# Substitutions in a nanobody designed against a plant AMP-dependent synthetase/ligase domain

The target is an AMP-dependent synthetase/ligase domain-containing protein from Pentapetalae, possibly represented here by a single domain. Its site comprises a helical stretch near the C-terminus and a neighbouring loop. The binder is a 112-residue nanobody (VHH), numbered sequentially rather than by an antibody scheme. All structures and binding effects described here are computed, not measured.

Target sequence: MILSGENVEPSVIEEAAMRSSLIQQIVVIGQDQRRLGAIIVPNREEVSLEAKKLMSSSSSIQETEAVKKILREELRKWTWDCSFQVNGPVLVVEEAFTVDNGLMTPTMKVKRDQVSSLYRHQIEELYK

Starting nanobody: EVQLVESGGGLVQAGGSLRLSCVASGIDLQKNNFAWYRQPPGNERDWVATIVQDYTIKADSVKGRFTVSRDNAKNTLYLQMNSLEPEDTATYYCWDNPNDIWGQGTLVTVSS

This is the structural model for those sequences.
């Protein structure tokens, strides 16, 4: 993956981020962008509990905004020591990547190119 | 040469249905990823749906009403549009996601 002319290995960031109990799956994005972003499938139950806590302490925050904020903090927490940081947009998706839906290999690796293609419109909107 | 040709558009009453076709040539529909977009009169193109393999995602405005499918023998992508509303009036395009190739479009007009 190329970021501002530098070669980035996204799997290093993804493996670090998946140590979080709040992140079920992650795909690092940002090919040819200035900032790395991510597509995240959250662990729904865990993230919902954290979102409710944040919403009860702030009367103006929406659940989708709370989820994004929580996942950004989780990314920062678990990937702080990586050579490259995910400082760009985060896309939260609810459908898991599986062998059955064609987004994961039988060897249990997420198909980065297929996931990026599926969400290309959403990714482009976020990097505007 | 890669080509995408949309058809099936026309005039339909609100609440009606239409099925659009996108015939692909020069590419294998199964190997590429495709999307449907629409351009309402005087507006920018809006994303409608994307298909990767057999998995689809759709814009919220069309969930429950539109379905994407394909016929591999005919190398054809379909958009089944049900419960059409006047706001669905647009030129509909299929698009080859990775190669940025568009069809010429097919006009759908939904009258109230």
């Amino acid at each position: 993956m190329i970021l501002s002319g530098e070669n980035v290995e996204p799997s290093v960031i993804e493996e670090a981020a998946m140590r979080s109990s709040l992140i079920q799956q992650i795909v690092v994005i940002g090919q040819d962008q200035r900032r790395l972003g991510a597509i995240i499938v959250p662990n729904r139950e865990e993230v919902s509990l954290e979102a409710k806590k944040l919403m009860s302490s702030s009367s103006s925050i929406q659940e989708t905004e709370a989820v994004k904020k929580i996942l950004r903090e989780e990314l920062r927490k678990w990937t702080w020591d990586c050579s490259f940081q995910v400082n760009g947009p985060v896309l939260v998706v609810e459908e898991a990547f599986t062998v059955d839906n064609g987004l994961m290999t039988p060897t249990m690796k997420v198909k980065r190119d297929q996931v990026s293609s599926l969400y290309r419109h959403q990714i482009e909107e976020l990097y505007k | 040469e890669v080509q995408l040709v949309e058809s099936g558009g026309g005039l339909v009453q609100a609440g009606g249905s239409l099925r659009l076709s996108c015939v692909a040539s020069g590419i294998d529909l199964q190997k590429n990823n495709f999307a449907w977009y629409r351009q309402p009169p005087g507006n920018e193109r809006d994303w409608v749906a994307t298909i990767v393999q057999d998995y689809t995602i759709k814009a919220d405005s069309v969930k429950g009403r539109f379905t994407v499918s394909r016929d591999n023998a005919k190398n054809t992508l379909y958009l089944q549009m049900n419960s059409l509303e006047p706001e669905d009036t647009a030129t509909y395009y299929c698009w080859d996601n990775p190669n940025d190739i568009w069809g010429q479009g097919t006009l759908v007009t939904v009258s109230s």

The target's helix presents Q114 and S117 through Q122, and its loop presents N101 and L103. Each round modifies the parent sequence, the best design so far. Substitutions always refer to the binder.

## Round 1

In N33→R/T50→Y, the original CDR1 asparagine hydrogen-bonds to target Q114 and S117, and the CDR2 threonine rests against target L118. The change seems to hurt predicted binding badly, and no reliable complex emerges. Both replacements are larger and may crowd the helix, but their effects cannot be separated.

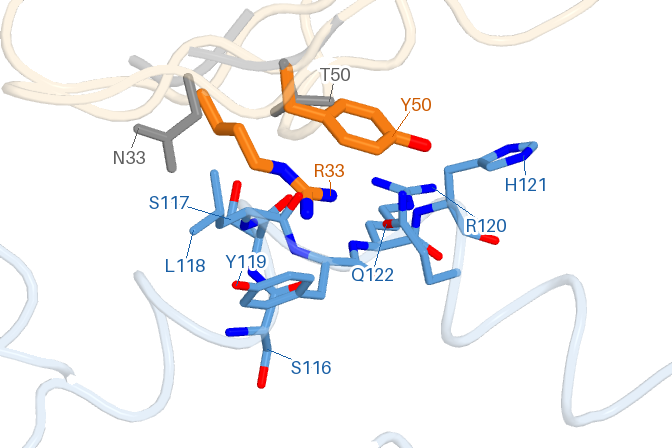
N33→R/T50→Y near target S117, L118 and R120, with the variant overlaid on the parent's pose (old side chains gray, new ones orange, target residues blue). Only one of the repeated predictions is pictured each time, with dashes for its possible hydrogen bonds; only those that persist from model to model count as bonds in the text.

## Round 2

T50→G/Q53→L replaces two CDR2 residues, one contacting target L118 and one grazing target G102 and Q114. In comparison to the parent sequence, the variant shows a large predicted loss of affinity. Its placement is uncertain, although glycine plausibly leaves L118 less well covered.

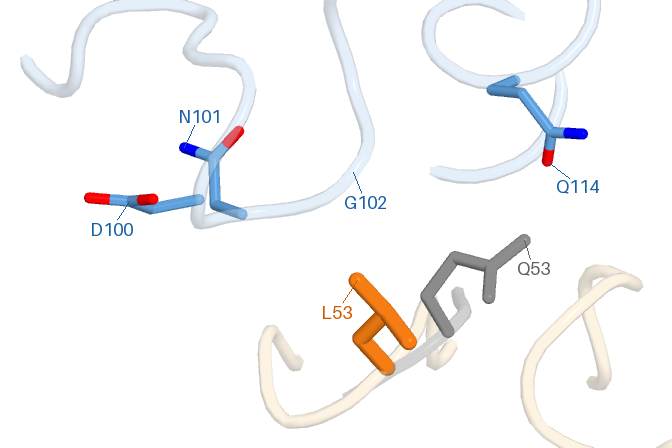
Q53→L near target N101, G102 and Q114.

## Round 3

I57→V shortens a CDR2 side chain lying against target L118 and Y119. The substitution compromises predicted affinity. Valine reaches the same residues, so the contacts offer no clear explanation, though slightly looser packing is possible.

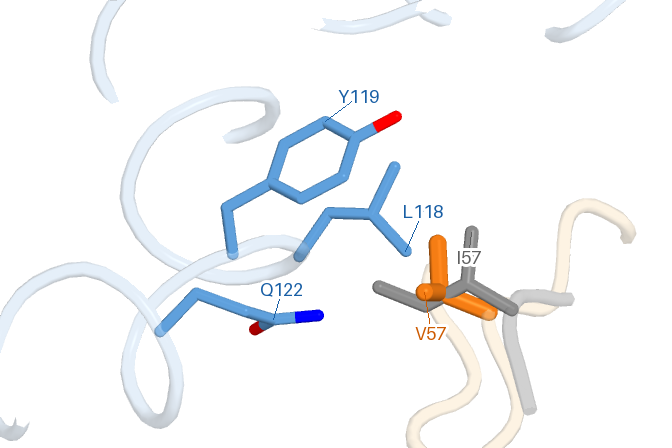
I57→V with target L118, Y119 and Q122.

## Round 4

Y55→N/N97→D alters CDR2 and CDR3. Binder Y55 lies against target E95, N101, L103 and L118, while binder N97 hydrogen-bonds to target S117 and R120. The variant is predicted to bind more avidly than the parent sequence and replaces it.

Binder N55 gives up E95 but hydrogen-bonds to the side chain and backbone of N101, still touching both leucines. Binder D97 keeps a hydrogen bond to S117 and forms a salt bridge with R120. An amide suits the polar loop and a carboxylate complements arginine, so either could contribute.

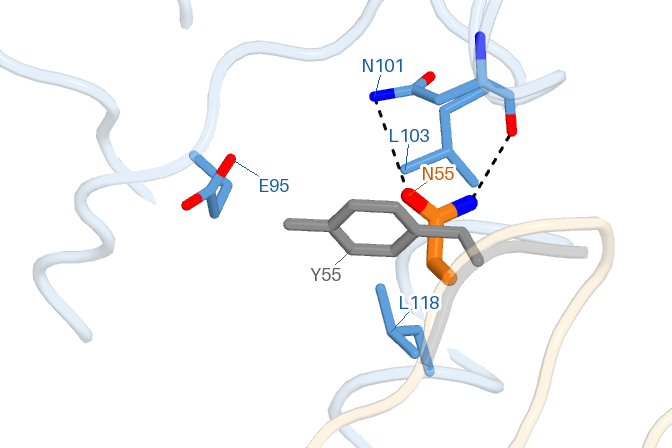
Y55→N with target E95, N101, L103 and L118.

## Round 5

K31→D reverses the charge of a CDR1 residue that has no stable target contact. With this substitution, predicted affinity rises, and the variant becomes the parent sequence. Aspartate makes no stable contact either, so any explanation, such as longer-range electrostatics or loop shape, is conjecture.

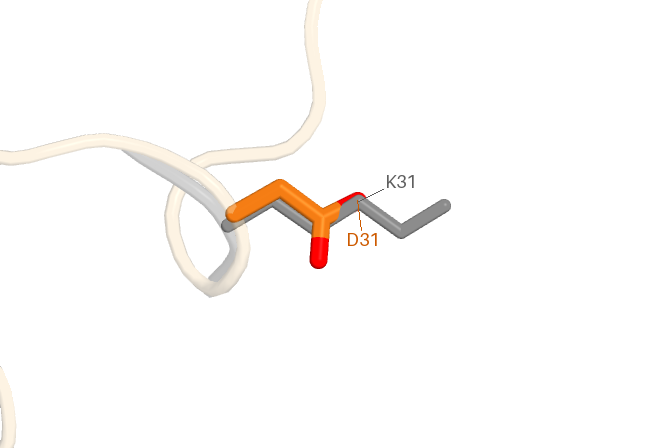
K31→D, with no target residue near enough to show.

## Round 6

V52→L enlarges a CDR2 residue seated against target Q114, S117 and L118. The change seems to hurt considerably in the prediction and is discarded. Leucine retains Q114 and L118 but loses S117. Binder N33 also stops packing against S117, and binder Q53 leaves target G102, suggesting that leucine fits poorly among these neighbours.

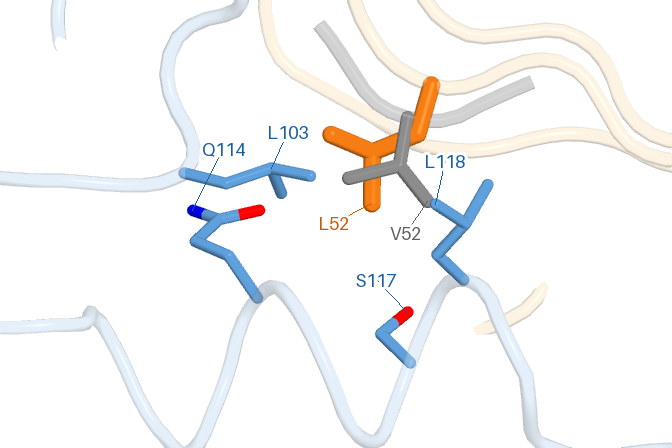
V52→L with target L103, Q114, S117 and L118.

## Round 7

N33→P/T50→L/V52→I/D54→N replaces the binder's partners of target Q114, S117 and L118, plus an aspartate that skims target D100 and N101. Relative to the parent sequence, computed affinity drops sharply, with no dependable pose. Proline cannot reproduce asparagine's hydrogen bond, but no single substitution can be blamed.

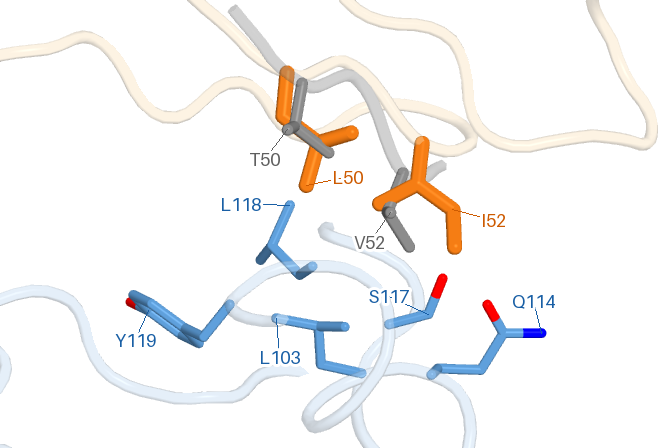
V52→I and T50→L with target Q114, S117, L118 and Y119.

## Round 8

V52→Y puts an aromatic ring in place of the valine contacting target Q114, S117 and L118. The substitution severely compromises predicted affinity. Tyrosine touches target L103 and Q114, abandoning S117 and L118, and binder D97 loses its hydrogen bond to S117. The ring is probably too bulky to sit against the helix.

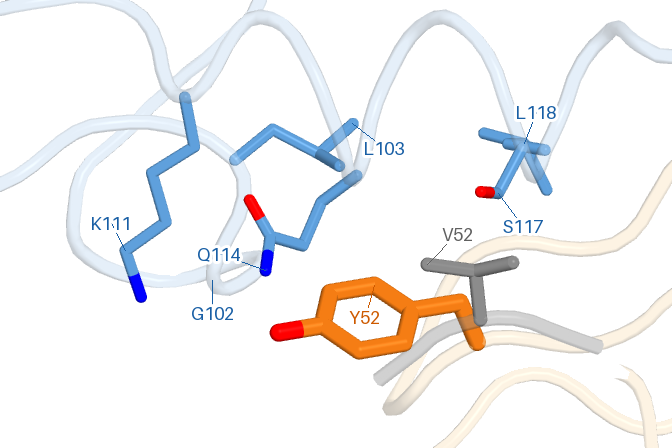
V52→Y with target L103, Q114, S117 and L118.

## Round 9

V52→L/I57→V changes residues that share target L118 and also touch Q114 and S117 (binder V52) or Y119 (binder I57). The variant is expected to bind far less avidly than the parent sequence. The losses of round 6 recur, and a new hydrogen bond from binder framework Y37 to target H121 does not compensate. Shortening position 57 apparently fails to relieve leucine's poor fit.

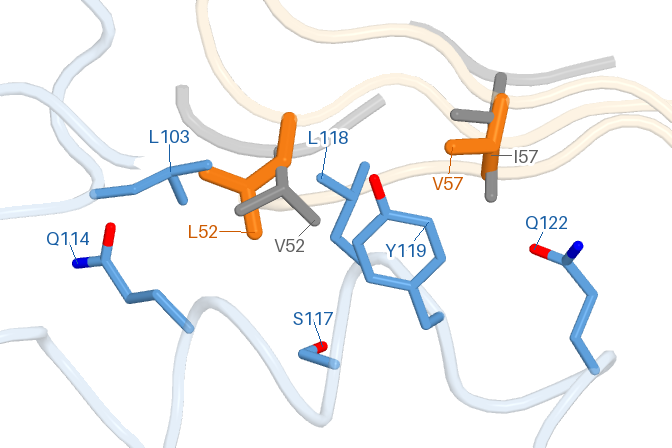
V52→L/I57→V with target Q114, S117, L118 and Y119.

## Round 10

N33→G/D54→E/N55→S/I57→P affects hydrogen bonds to target S117 and N101, a marginal loop contact, and packing against target L118 and Y119. With these substitutions, predicted affinity falls steeply and the binder cannot be placed reliably. Lost polar contacts or distortion of CDR2 by proline could be responsible.

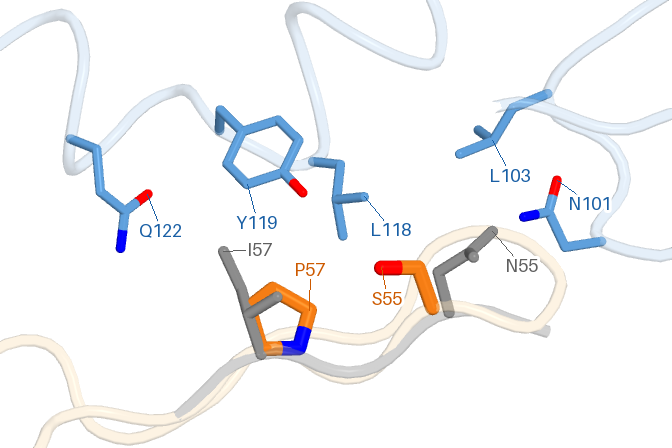
N55→S and I57→P near target N101, L118 and Y119, with the variant overlaid on the parent's pose.

## Round 11

N55→Y/I57→Q/W95→R/D97→N undoes round 4 and replaces binder I57, which contacts target L118 and Y119, and binder W95, which lies against target R120. The combination seems to hurt predicted binding greatly, leaving no trustworthy pose. Adding a positive charge near R120 while removing a negative one may be unfavorable, but this is not tested separately.

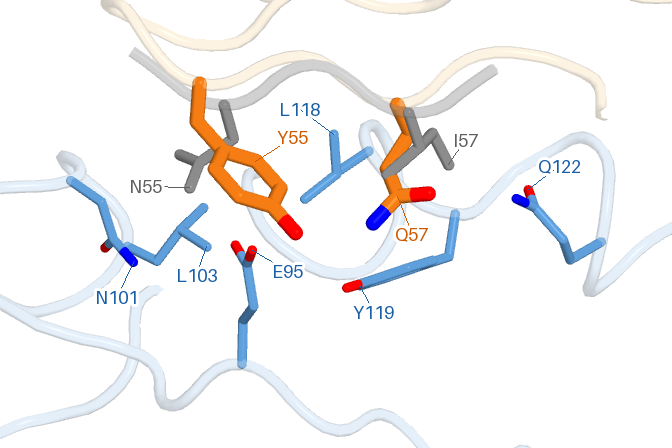
N55→Y and I57→Q with target N101, L103, L118 and Y119.

## Round 12

I57→V again trims the residue touching target L118 and Y119, now with N55, D97 and D31 in the binder. In comparison to the parent sequence, predicted affinity is essentially unchanged, and isoleucine stays. Valine keeps both partners, although binder N33 and D97 each lose some contact with target S117. The contrast with round 3 suggests that valine's cost depends on the surrounding sequence.

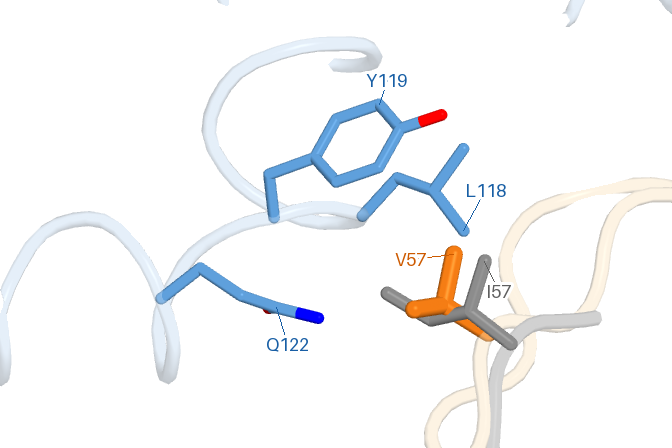
I57→V with target L118, Y119 and Q122.

## Round 13

N33→Y replaces the amide that hydrogen-bonds to target S117. The substitution lowers predicted affinity. Tyrosine lies against target Q114 and S117 without that bond, and binder Q53 shifts its packing from target G102 to Q114. Extra surface contact appears to be a poor exchange for a short polar link.

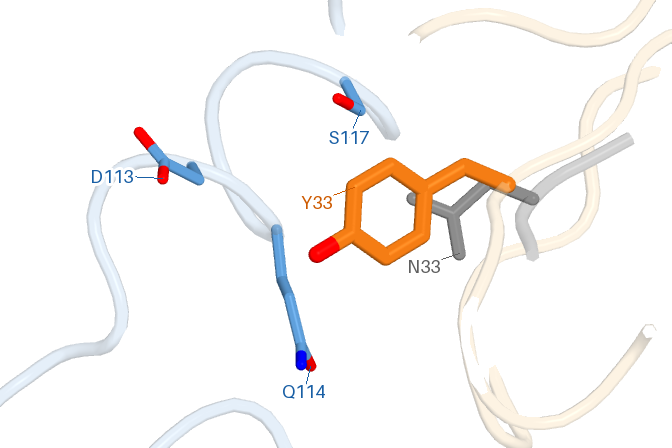
N33→Y with target D113, Q114 and S117.

## Round 14

D97→W replaces the CDR3 carboxylate that pairs with target R120 and hydrogen-bonds to target S117. The variant is predicted to bind less avidly than the parent sequence. Tryptophan touches both residues but makes neither polar interaction. Binder Y37 gains a hydrogen bond to target H121, while binder N33 loses S117 and binder V52 loses target Q114, suggesting that the ring displaces the interface.

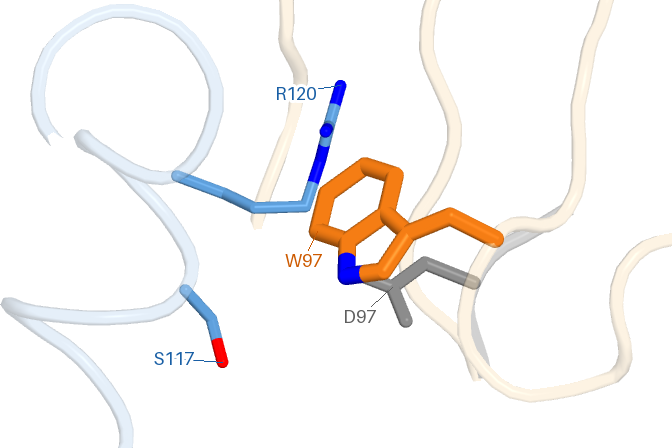
D97→W with target S117 and R120, with the parent overlaid on the variant's pose.

## Round 15

D97→Q offers a neutral amide in place of the same partner of target S117 and R120. With this substitution, computed affinity stays about where it was, and aspartate is retained. Glutamine touches both residues and hydrogen-bonds to the S117 backbone. The salt bridge therefore seems dispensable when another polar contact is available.

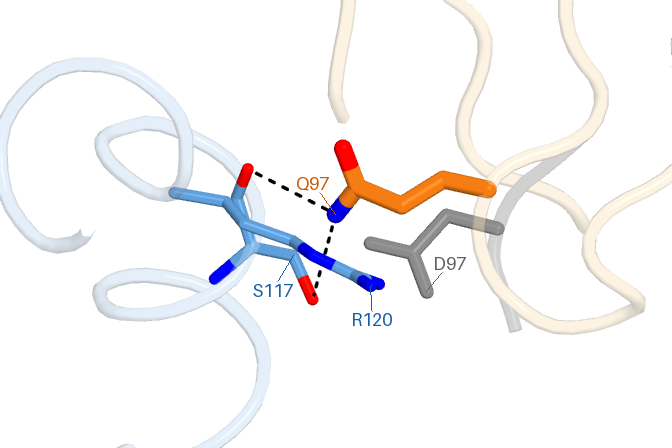
D97→Q with target S117 and R120.

## Round 16

N33→I/V52→I changes the binder's hydrogen-bonding partner of target S117 and the valine against target Q114, S117 and L118. The pair seems to hurt predicted binding substantially, and no credible pose results. Isoleucine cannot supply the side-chain hydrogen bond at position 33, though crowding at 52 may also matter.

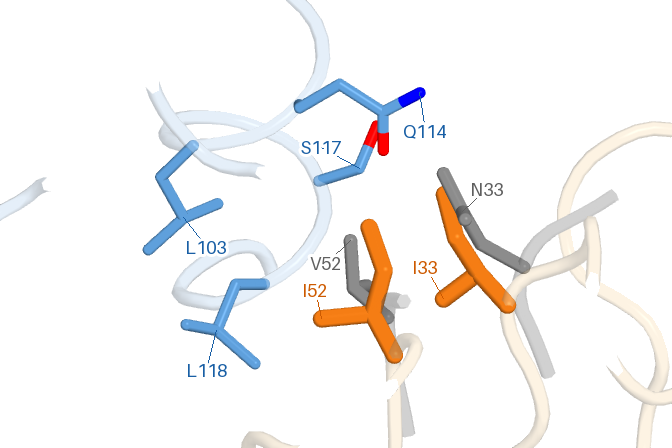
N33→I/V52→I with target L103, Q114, S117 and L118.

## Round 17

N33→T/V52→L/Q53→G/D100→K spans all three CDRs. Binder N33 bonds to target S117, binder V52 contacts target Q114, S117 and L118, and binder Q53 touches target G102 and hydrogen-bonds to Q114. Binder D100 has no stable partner. Compared with the parent sequence, the variant shows a predicted gain in affinity, and all four substitutions carry forward.

Binder T33 preserves the bond to S117, L52 contacts Q114 and L118, and G53 makes no stable contact. Binder D97 loses its bond to S117, and binder K100 brings a like charge near target R120, so the contacts do not readily explain the gain. The smaller residues at 33 and 53 may make room for leucine.

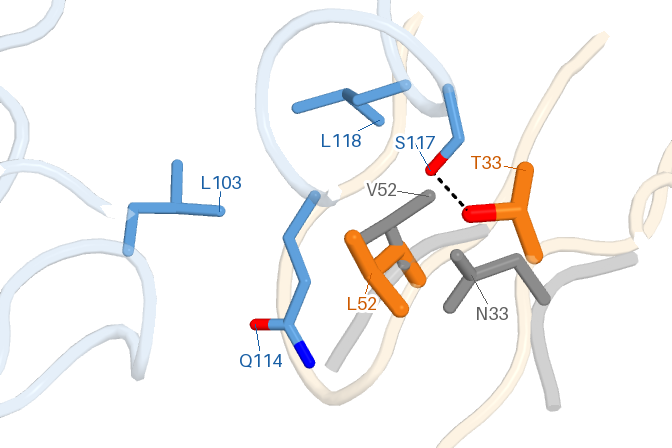
N33→T and V52→L with target L103, Q114, S117 and L118.

## Round 18

L52→V restores valine where leucine contacts target Q114 and L118. The substitution weakens predicted binding, so leucine stays. Valine touches the same residues but presumably fills the space less fully. Together with round 6, this indicates that the preferred size at position 52 depends on other binder residues.

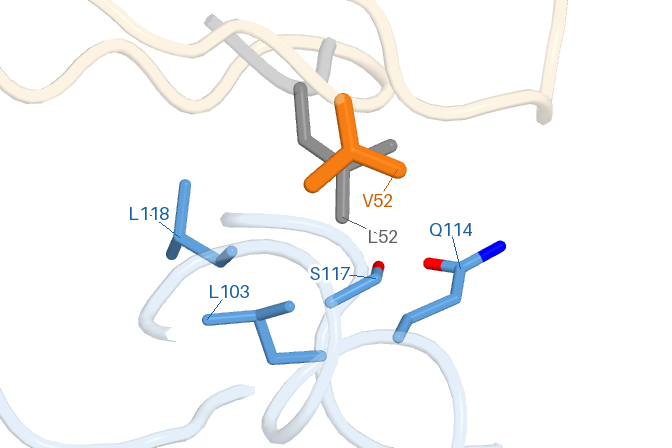
L52→V with target L103, Q114, S117 and L118.

## Round 19

T33→D places a charge where threonine hydrogen-bonds to and packs against target S117. The variant is expected to bind much less avidly than the parent sequence. Aspartate leaves S117 and forms a salt bridge with target R120, and binder K100 is no longer near that arginine. These apparently favorable charge changes probably fail to repay the loss of S117.

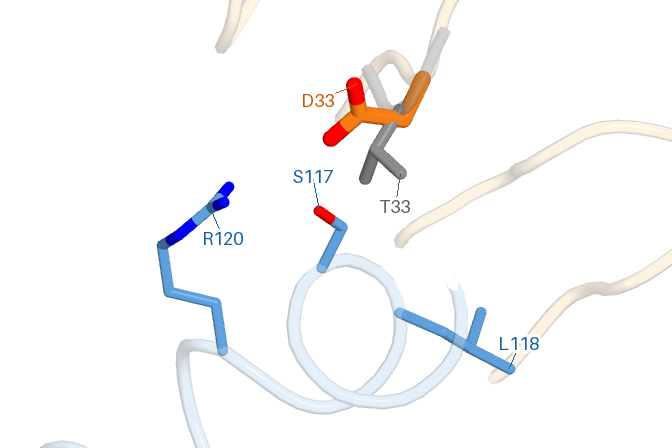
T33→D with target S117, L118 and R120.

## The final design

The best design is that of round 17, carrying K31→D/N33→T/V52→L/Q53→G/Y55→N/N97→D/D100→K. Its complex is modelled confidently, and its predicted binding is far better than that of the starting nanobody.

Final sequence: EVQLVESGGGLVQAGGSLRLSCVASGIDLQDNTFAWYRQPPGNERDWVATILGDNTIKADSVKGRFTVSRDNAKNTLYLQMNSLEPEDTATYYCWDDPNKIWGQGTLVTVSS

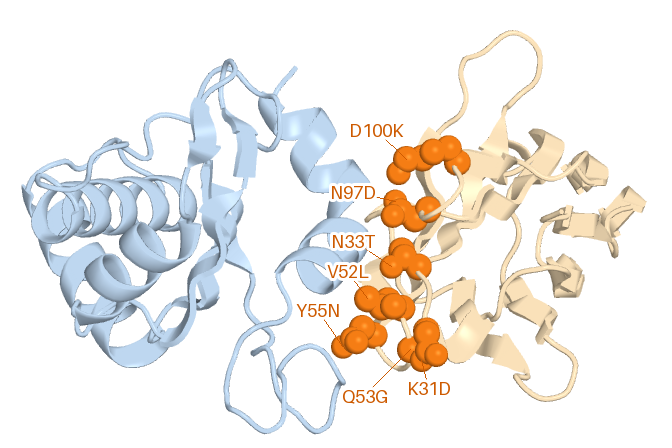
The final complex, with the target pale blue, the binder pale orange and side chains that differ from the start as orange spheres.

## What the target wants from a binder

The predictions favor compact side chains around target L118, supplied by binder T50, L52 and I57, with I57 also reaching target Y119. Leucine is preferred at 52 only after the accompanying substitutions of round 17; before them, valine is much better. Binder framework W47 covers target H121 and Q122 but is never varied.

Around this patch, the predictions favor polar partners: threonine or asparagine at binder position 33 for target S117, and aspartate or glutamine at 97 for target S117 and R120. Asparagine at 55 complements target N101, although its benefit is not isolated. Aspartate at 31 helps without stable contact.

The predictions disfavor tyrosine at binder positions 33 and 52, tryptophan at 97, and aspartate at 33, where a new salt bridge comes at the expense of the hydrogen bond to target S117.